Target, a bacterial polymerase beta nucleotidyltransferase domain-containing protein: MRDVISRIPPRYRRDIKRAIKILKEEGCTEIFLFGSLVEGDIREDSDIDLAIRGCPPDKYFHILGKLLLELDHSVDLVNLDREDAFAKHLEREGSLVYVS

Starting nanobody (VHH): EVQLLESGGGEVQPGGSLRLSCAASGFTSSPIKESWYRQAPGKQREWVSTIQFFGIIRYAESVKGRFTISRDNAKNTLYLQMSSLRAEDTAVYYCAKKYRIGSDDDDYYKRVEYWGQGTLVTVKP

The two are predicted to dock like this:
Amino acid sequence: MRDVISRIPPRYRRDIKRAIKILKEEGCTEIFLFGSLVEGDIREDSDIDLAIRGCPPDKYFHILGKLLLELDHSVDLVNLDREDAFAKHLEREGSLVYVS
Amino acid sequence: EVQLLESGGGEVQPGGSLRLSCAASGFTSSPIKESWYRQAPGKQREWVSTIQFFGIIRYAESVKGRFTISRDNAKNTLYLQMSSLRAEDTAVYYCAKKYRIGSDDDDYYKRVEYWGQGTLVTVKP
Repeated sequence: MRDVISRIPPRYRRDIKRAIKILKEEGCTEIFLFGSLVEGDIREDSDIDLAIRGCPPDKYFHILGKLLLELDHSVDLVNLDREDAFAKHLEREGSLVYVS
Repeated sequence: EVQLLESGGGEVQPGGSLRLSCAASGFTSSPIKESWYRQAPGKQREWVSTIQFFGIIRYAESVKGRFTISRDNAKNTLYLQMSSLRAEDTAVYYCAKKYRIGSDDDDYYKRVEYWGQGTLVTVKP
């Protein structure tokens, strides 16, 4: 049995685990990966691209700041509960991998 | 159209200092991250440093303690202050900026990374 996370380099996997812990503590109910970590084009400067649901929307910048401070890699954070073009695009294209 | 122009490269003795600049034109929005890369002749481009939202900064281990990335928002300019330069720092240095932009044909933002043309830094033997 293979999953996407097992193909991700260990240094990214450690940060993904930290991110999941932080996001769950902040109240997020669903957490997804997208971007290069999912698509397999992983470079030294690759972002950890996270999509979330269920978190308090007024805490977006607090959560982003905490992730940026605690993780060793660059982070891009998308809240799927917001109706914007980017969230709709990710959902339509099926480019999300559920991780928690 | 975003255009990035690096400047400040030149020749320097070992142990010397240089400050690189990267001026952006063509967009008024803020980038989601800004980075410096370098490429020595015959080698792959390597990441040097990144600055993100809230001023969160990262450095490659090879430059940590010697290089400082910073940004002047009023001038829309990214800087790399290099000190304690060594021969292995000789390279063409590039700035890169990543933006979320919308498309006229689509109702979504895409992520686009723009690169400058580079500025040469030579550390003499």

The site on the target comprised a hydrophobic helix face (F61, L64, G65, L68, L69), the following loop and strand (L71 to V78), an acidic stretch (E44, D45, D47, D49) and a second helix (A85, F86, H89). The binder's CDR2 covered the first helix and its adjoining loop, CDR1 and the framework met the acidic stretch, and CDR3 reached target D47, D76 and the second helix. Residues are numbered sequentially along each chain, not by an antibody scheme. All structures and binding effects described here were computed, and none was measured.

## Trial 1: Q52E

Q52E, in CDR2, was predicted to impair binding relative to the starting design. The glutamine had rested against target L68 and S74 and formed hydrogen bonds with S74 and the V75 backbone. The variant could not be placed reliably. Glutamate keeps the length but adds a charge and cannot donate a hydrogen bond, either of which may have mattered.

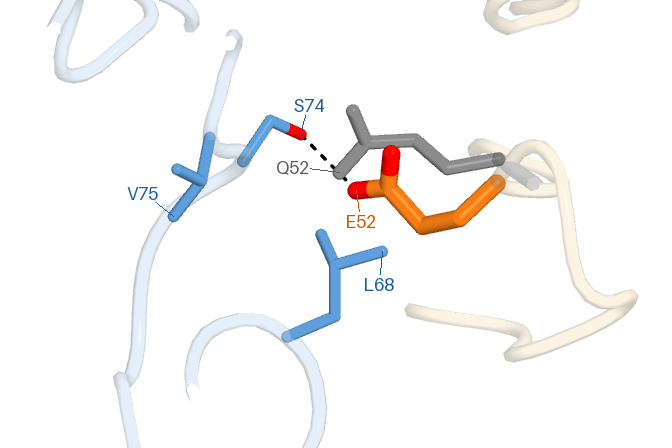
Q52E near target L68, S74 and V75, with the old side chain in gray, the new one in orange and target residues in blue. The close-ups each come from a single predicted structure, whose polar contacts are dashed; only those that persist from model to model count as bonds in the text.

## Trial 2: I32Y, F53I, F54M

Together, I32Y in CDR1 and F53I and F54M in CDR2 were predicted to be neutral, and they were not kept. Binder position 32 remained at the fringe of the interface. I53 only grazed target L64, which the phenylalanine had pressed against, while M54 retained target F61, L64 and G65 but lost L68. Target R43 gained a salt bridge with binder E113 but also came near the like-charged binder K98, so gains and losses may have cancelled.

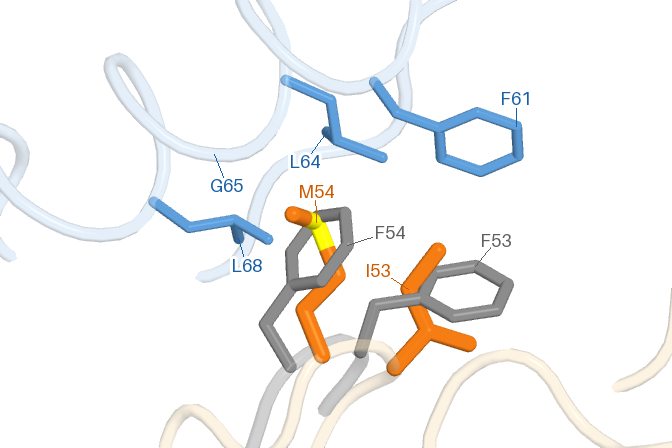
F54M and F53I beside target F61, L64, G65 and L68.

## Trial 3: I56Y, R58Q, R100N

The variant carrying I56Y, R58Q and R100N was expected to be a much weaker binder. In CDR2, I56 had covered target L68 and L69, and R58 had hydrogen-bonded to the target backbone at L68, L71, D72 and H73. In CDR3, R100 had formed a salt bridge with target D76. No dependable complex emerged. Losing the arginines was a plausible cause, but the three edits could not be separated.

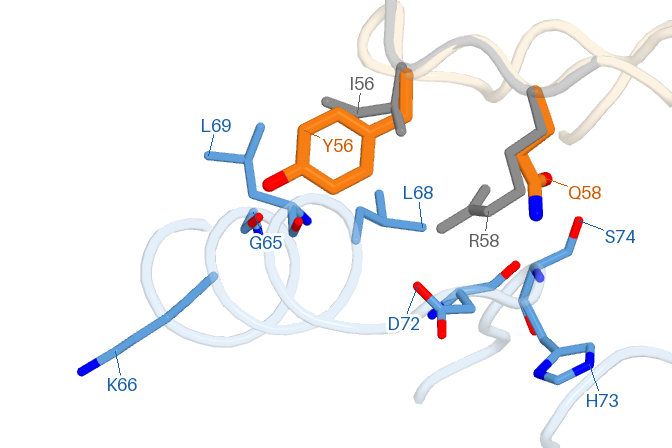
R58Q and I56Y laid onto the earlier design's pose, with target G65, K66, L68, L69 and D72 to S74.

## Trial 4: Q52L, R100Q, D107G

Combining Q52L with the CDR3 edits R100Q and D107G made the design far less likely to bind, by the model. Its position on the target was uncertain. Leucine cannot reproduce the hydrogen bonds of binder Q52, and glutamine lacks the charge that paired R100 with target D76. Binder D107 had only brushed target A85, although glycine could also have loosened the loop.

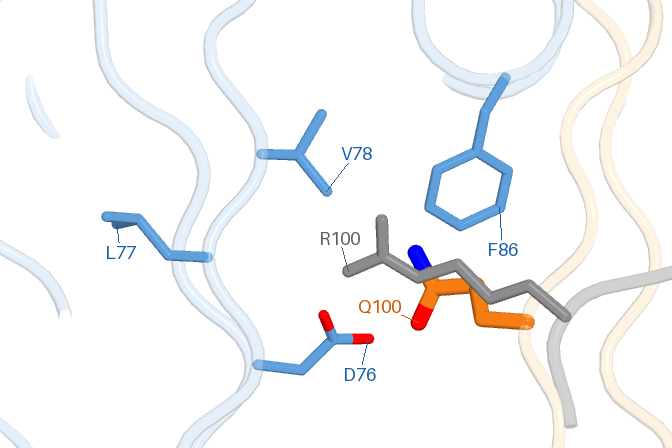
R100Q superimposed on the earlier design's pose, near target D76, L77, V78 and F86.

## Trial 5: Q52Y

Q52Y alone was predicted to be strongly deleterious. The model gave no trustworthy arrangement from which to read new contacts. A bulky ring probably fitted poorly where the slimmer glutamine had reached past target L68 and S74 to the V75 backbone.

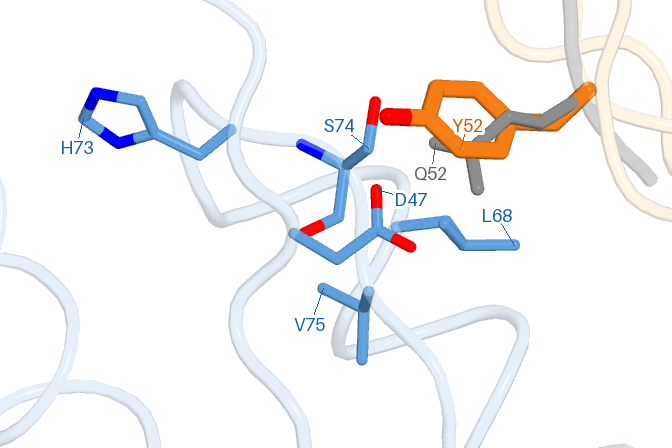
Q52Y laid onto the earlier design's pose, among target D47, L68, H73, S74 and V75.

## Trial 6: I56V, I57T, S103Y

I56V and I57T in CDR2, with S103Y in CDR3, were predicted to improve binding, and this variant became the current lead. The smaller V56 kept target L68 but gave up L69. Binder positions 57 and 103 made no lasting contact before or after. Elsewhere, binder I32 settled against target D76, and binder F53 against target F61. This suggested a small adjustment in fit, which could not be credited to any one edit.

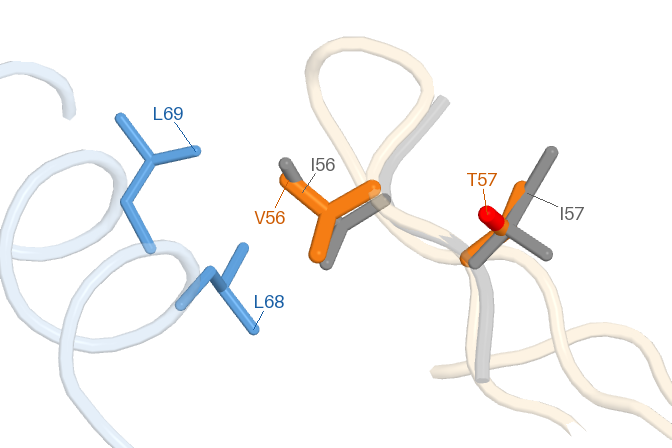
I56V and I57T with target L68 and L69.

## Trial 7: Q52R, F53I, Y103V

Applied to the current lead, Q52R, F53I and Y103V were predicted to impair binding severely. The edits replaced the amide bonded to the target V75 backbone, the ring lying on target F61 and L64, and a CDR3 tyrosine with no stable partner. The new contacts were unresolved. F53I had earlier been part of a neutral set, which cast suspicion on Q52R without isolating it.

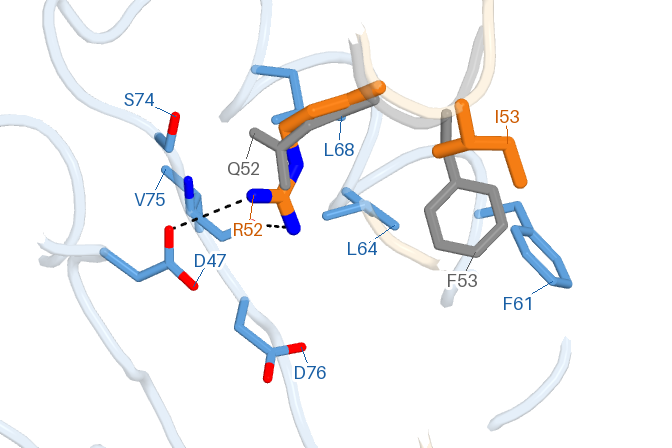
Q52R and F53I with target D47, F61, L64, L68 and S74 to D76.

## Trial 8: R58K

R58K was expected to give a weaker binder than the current lead. Lysine preserved the hydrogen bonds to the target backbone at L68 and L71 but lost those at D72 and H73, along with the contact with S74. Binder I32 also lost its packing against target D76. Positive charge alone seemed insufficient, probably because arginine's broad guanidinium group can reach more backbone carbonyls than a single amine.

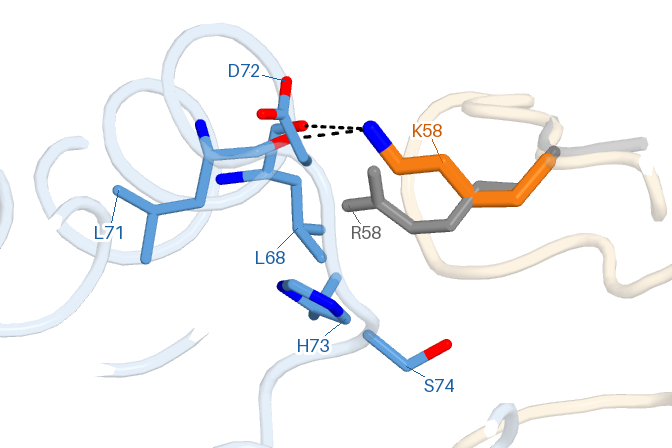
R58K beside target L68 and L71 to S74.

## Trial 9: Q52D

With Q52D, the design was much less likely to bind, by the model, which did not settle on a binding geometry. Aspartate is shorter than glutamine and has no donor to offer the target V75 backbone. It would also bring negative charge toward an already acidic surface.

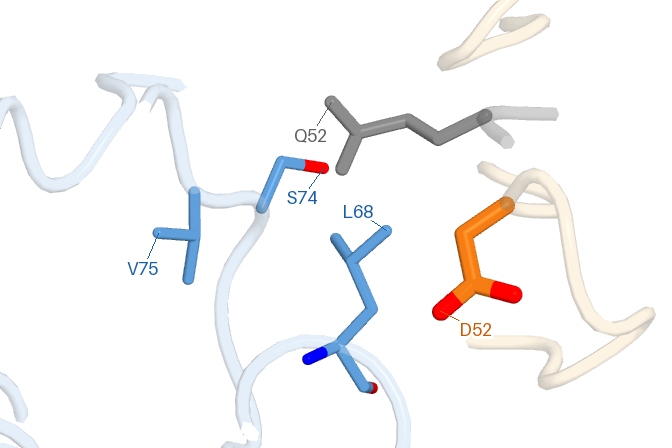
Q52D with target L68, S74 and V75.

## Trial 10: R58Y

R58Y was predicted to be highly deleterious. The variant's contacts could not be assigned with confidence. Tyrosine offers bulk, but its lone hydroxyl was unlikely to replace the arginine's hydrogen bonds to the target backbone at L68 and L71 to H73.

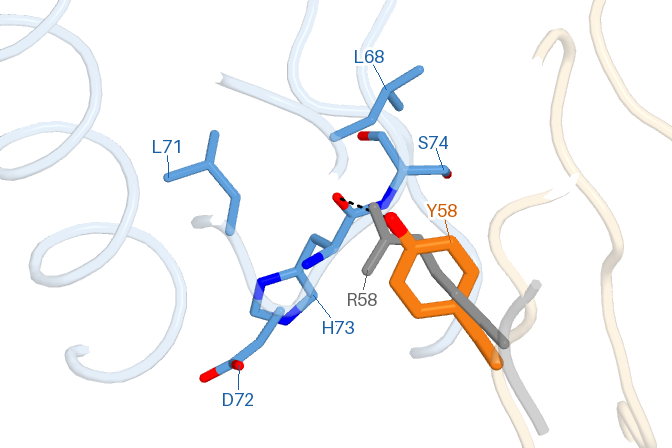
R58Y near target L68 and L71 to S74.

## Trial 11: R58S

A much weaker binder was expected from R58S. No reliable placement was found. Serine is polar, but it was probably too short to reach the target loop, either to bond with its backbone or to lie against D72, H73 and S74 as arginine had.

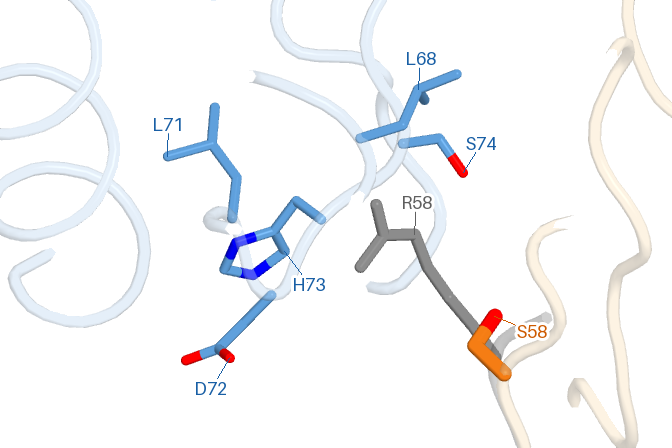
R58S with target L68 and L71 to S74.

## Trial 12: R58T, D105Y, R111Y

R58T, together with D105Y and R111Y in CDR3, was predicted to impair binding greatly. Besides the loop-binding R58, the binder lost R111, which had formed salt bridges with target D49 and D76. Binder D105 had made no consistent contact. The complex was poorly defined, and because the edit at position 58 might have sufficed, the cost of R111Y remained unknown.

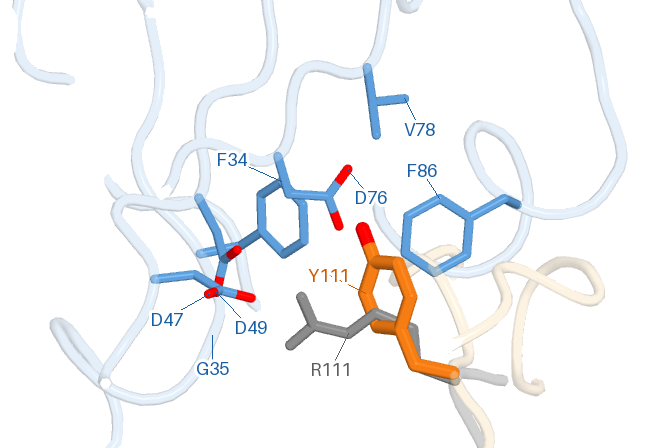
R111Y laid onto the earlier design's pose, with target F34, G35, D47, D49, D76, V78 and F86.

## Trial 13: Q52R

On its own, Q52R was predicted to be strongly deleterious, so it could have accounted for the outcome of trial 7. The variant had no well-defined position on the target. Arginine can donate hydrogen bonds, but it was perhaps too long for the space glutamine occupied beside target L68, S74 and V75.

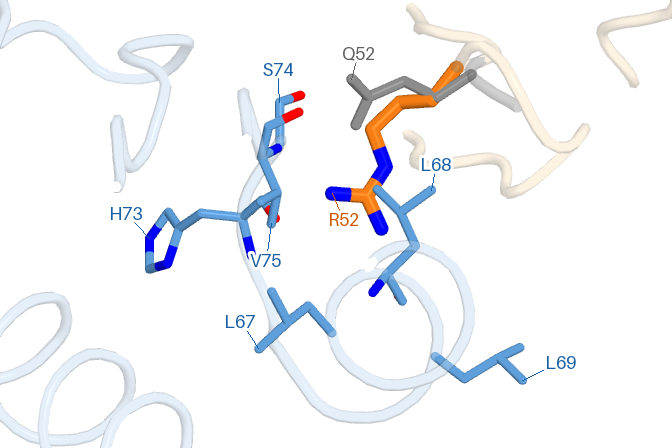
Q52R superimposed on the earlier design's pose, among target L67 to L69 and H73 to V75.

## Trial 14: F53L

F53L was predicted to be beneficial and was carried into the current lead. Phenylalanine had contacted target F61 and L64, whereas leucine retained only F61. Binder R58 also lost its hydrogen bond to the target D72 backbone, and binder Y108 its packing against target H89. Leucine remained a reasonable match for the hydrophobic helix, but these contact changes did not explain the gain.

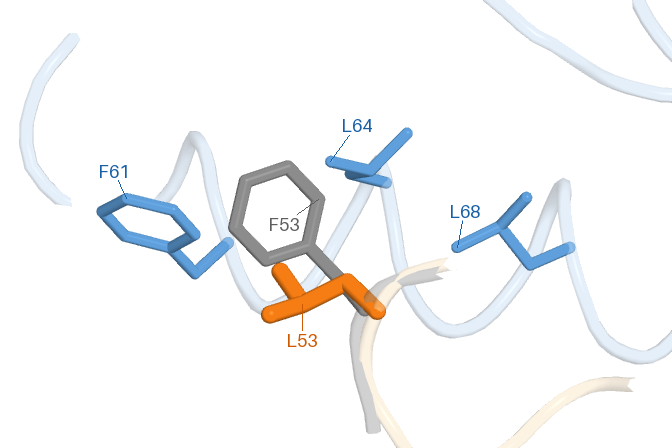
F53L beside target F61, L64 and L68.

## Trial 15: T50L, R100N, D107G

T50L in CDR2, combined with R100N and D107G, left the design far less likely to bind, by the model. In the current lead, binder R100 paired with target D76, hydrogen-bonded to Y60 and the L77 backbone, and lay against F86. Binder T50 scarcely reached target S74, and binder D107 sat near the like-charged target E93. The variant could not be positioned reliably. Losing the arginine may have outweighed any relief of repulsion, though a bulkier residue 50 or a more flexible loop could also have contributed.

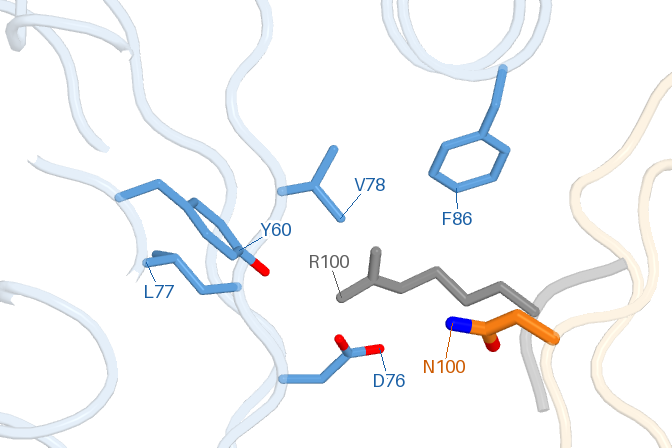
R100N with target Y60, D76, L77, V78 and F86.

## Trial 16: Q52N

Q52N was predicted to impair binding sharply, and its contacts remained uncertain. Asparagine keeps the amide but is one methylene shorter, suggesting that the hydrogen bond to the target V75 backbone depended on reach as well as chemistry.

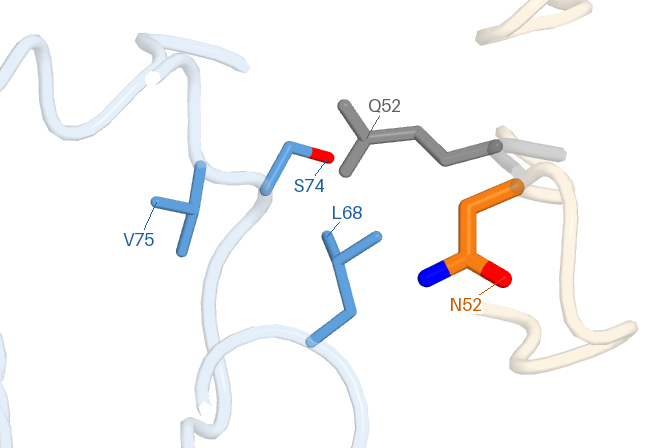
Q52N near target L68, S74 and V75.

## Trial 17: G55D

The CDR2 edit G55D was expected to give a stronger binder and joined the current lead. Neither glycine nor aspartate made a persistent target contact. Binder R58 regained its hydrogen bond to the target D72 backbone, while binder F54 lost its packing against target L68. The effect may have been indirect, through the shape of CDR2, but the contacts did not establish this.

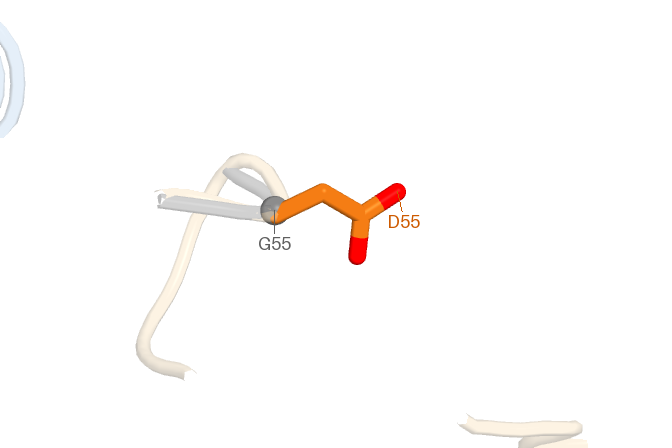
G55D, with no target residue close enough to be drawn.

## Trial 18: Q52E

Repeated on the current lead, Q52E was predicted to be strongly deleterious, a larger penalty than in trial 1. Glutamate still lay against target L68 and S74 and formed a hydrogen bond with S74, but the bond to the V75 backbone was gone. Binder I32, K33 and L53 also lost their packing against target D76, D47 and F61, respectively. This fitted a need for glutamine's neutral amide as well as its shape.

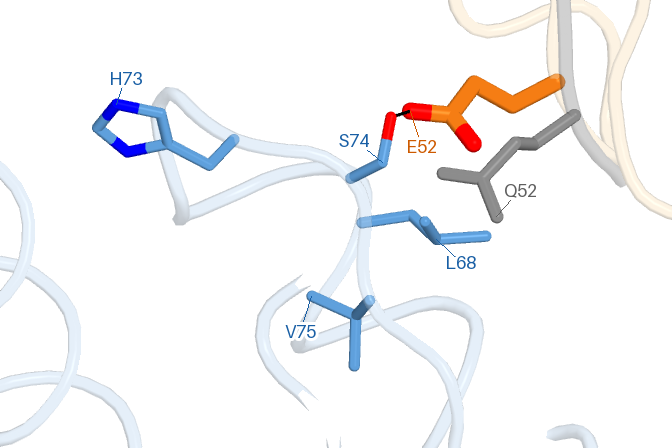
Q52E with target L68, H73, S74 and V75.

## The final design

The best design overall carried F53L, G55D, I56V, I57T and S103Y: EVQLLESGGGEVQPGGSLRLSCAASGFTSSPIKESWYRQAPGKQREWVSTIQLFDVTRYAESVKGRFTISRDNAKNTLYLQMSSLRAEDTAVYYCAKKYRIGYDDDDYYKRVEYWGQGTLVTVKP

It was expected to be a much stronger binder than the starting nanobody, although its interface was modelled with only moderate confidence.

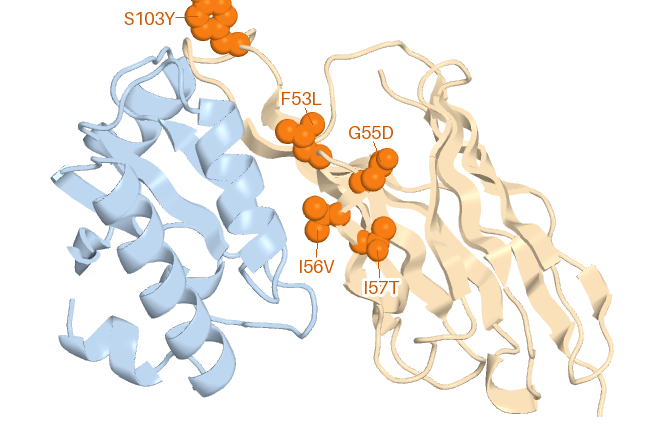
The whole final complex, with the target in pale blue, the binder in pale orange and side chains that differ from the start as orange spheres.

Against this target, the predictions favored two CDR2 side chains that hydrogen-bond to backbone: glutamine at binder position 52, reaching target V75, and arginine at 58, spanning target L68 and L71 to H73. Every replacement tried at either position was predicted to impair binding, including the conservative Q52N, Q52E and R58K. Hydrophobic residues at binder positions 53, 54 and 56 covered the target helix and tolerated more variation, ending as leucine, phenylalanine and valine. Aspartate was favored over glycine at binder position 55 without direct contact.

The acidic surface was met by positive side chains: binder K33 and K98 at target D47, binder R100 at target D76, and binder R111 at target D49 and D76. The evidence here was less direct, since the lysines were never edited and the arginines changed only alongside other residues. Aromatic residues completed the interface, with framework Y37 and W47 on target D45, and CDR3 Y108 and Y109 on target H89 and F86. Overall, the predictions favored modest changes between binder positions 53 and 57, while avoiding any change of length or chemistry at 52 and 58 and the removal of the CDR3 arginines.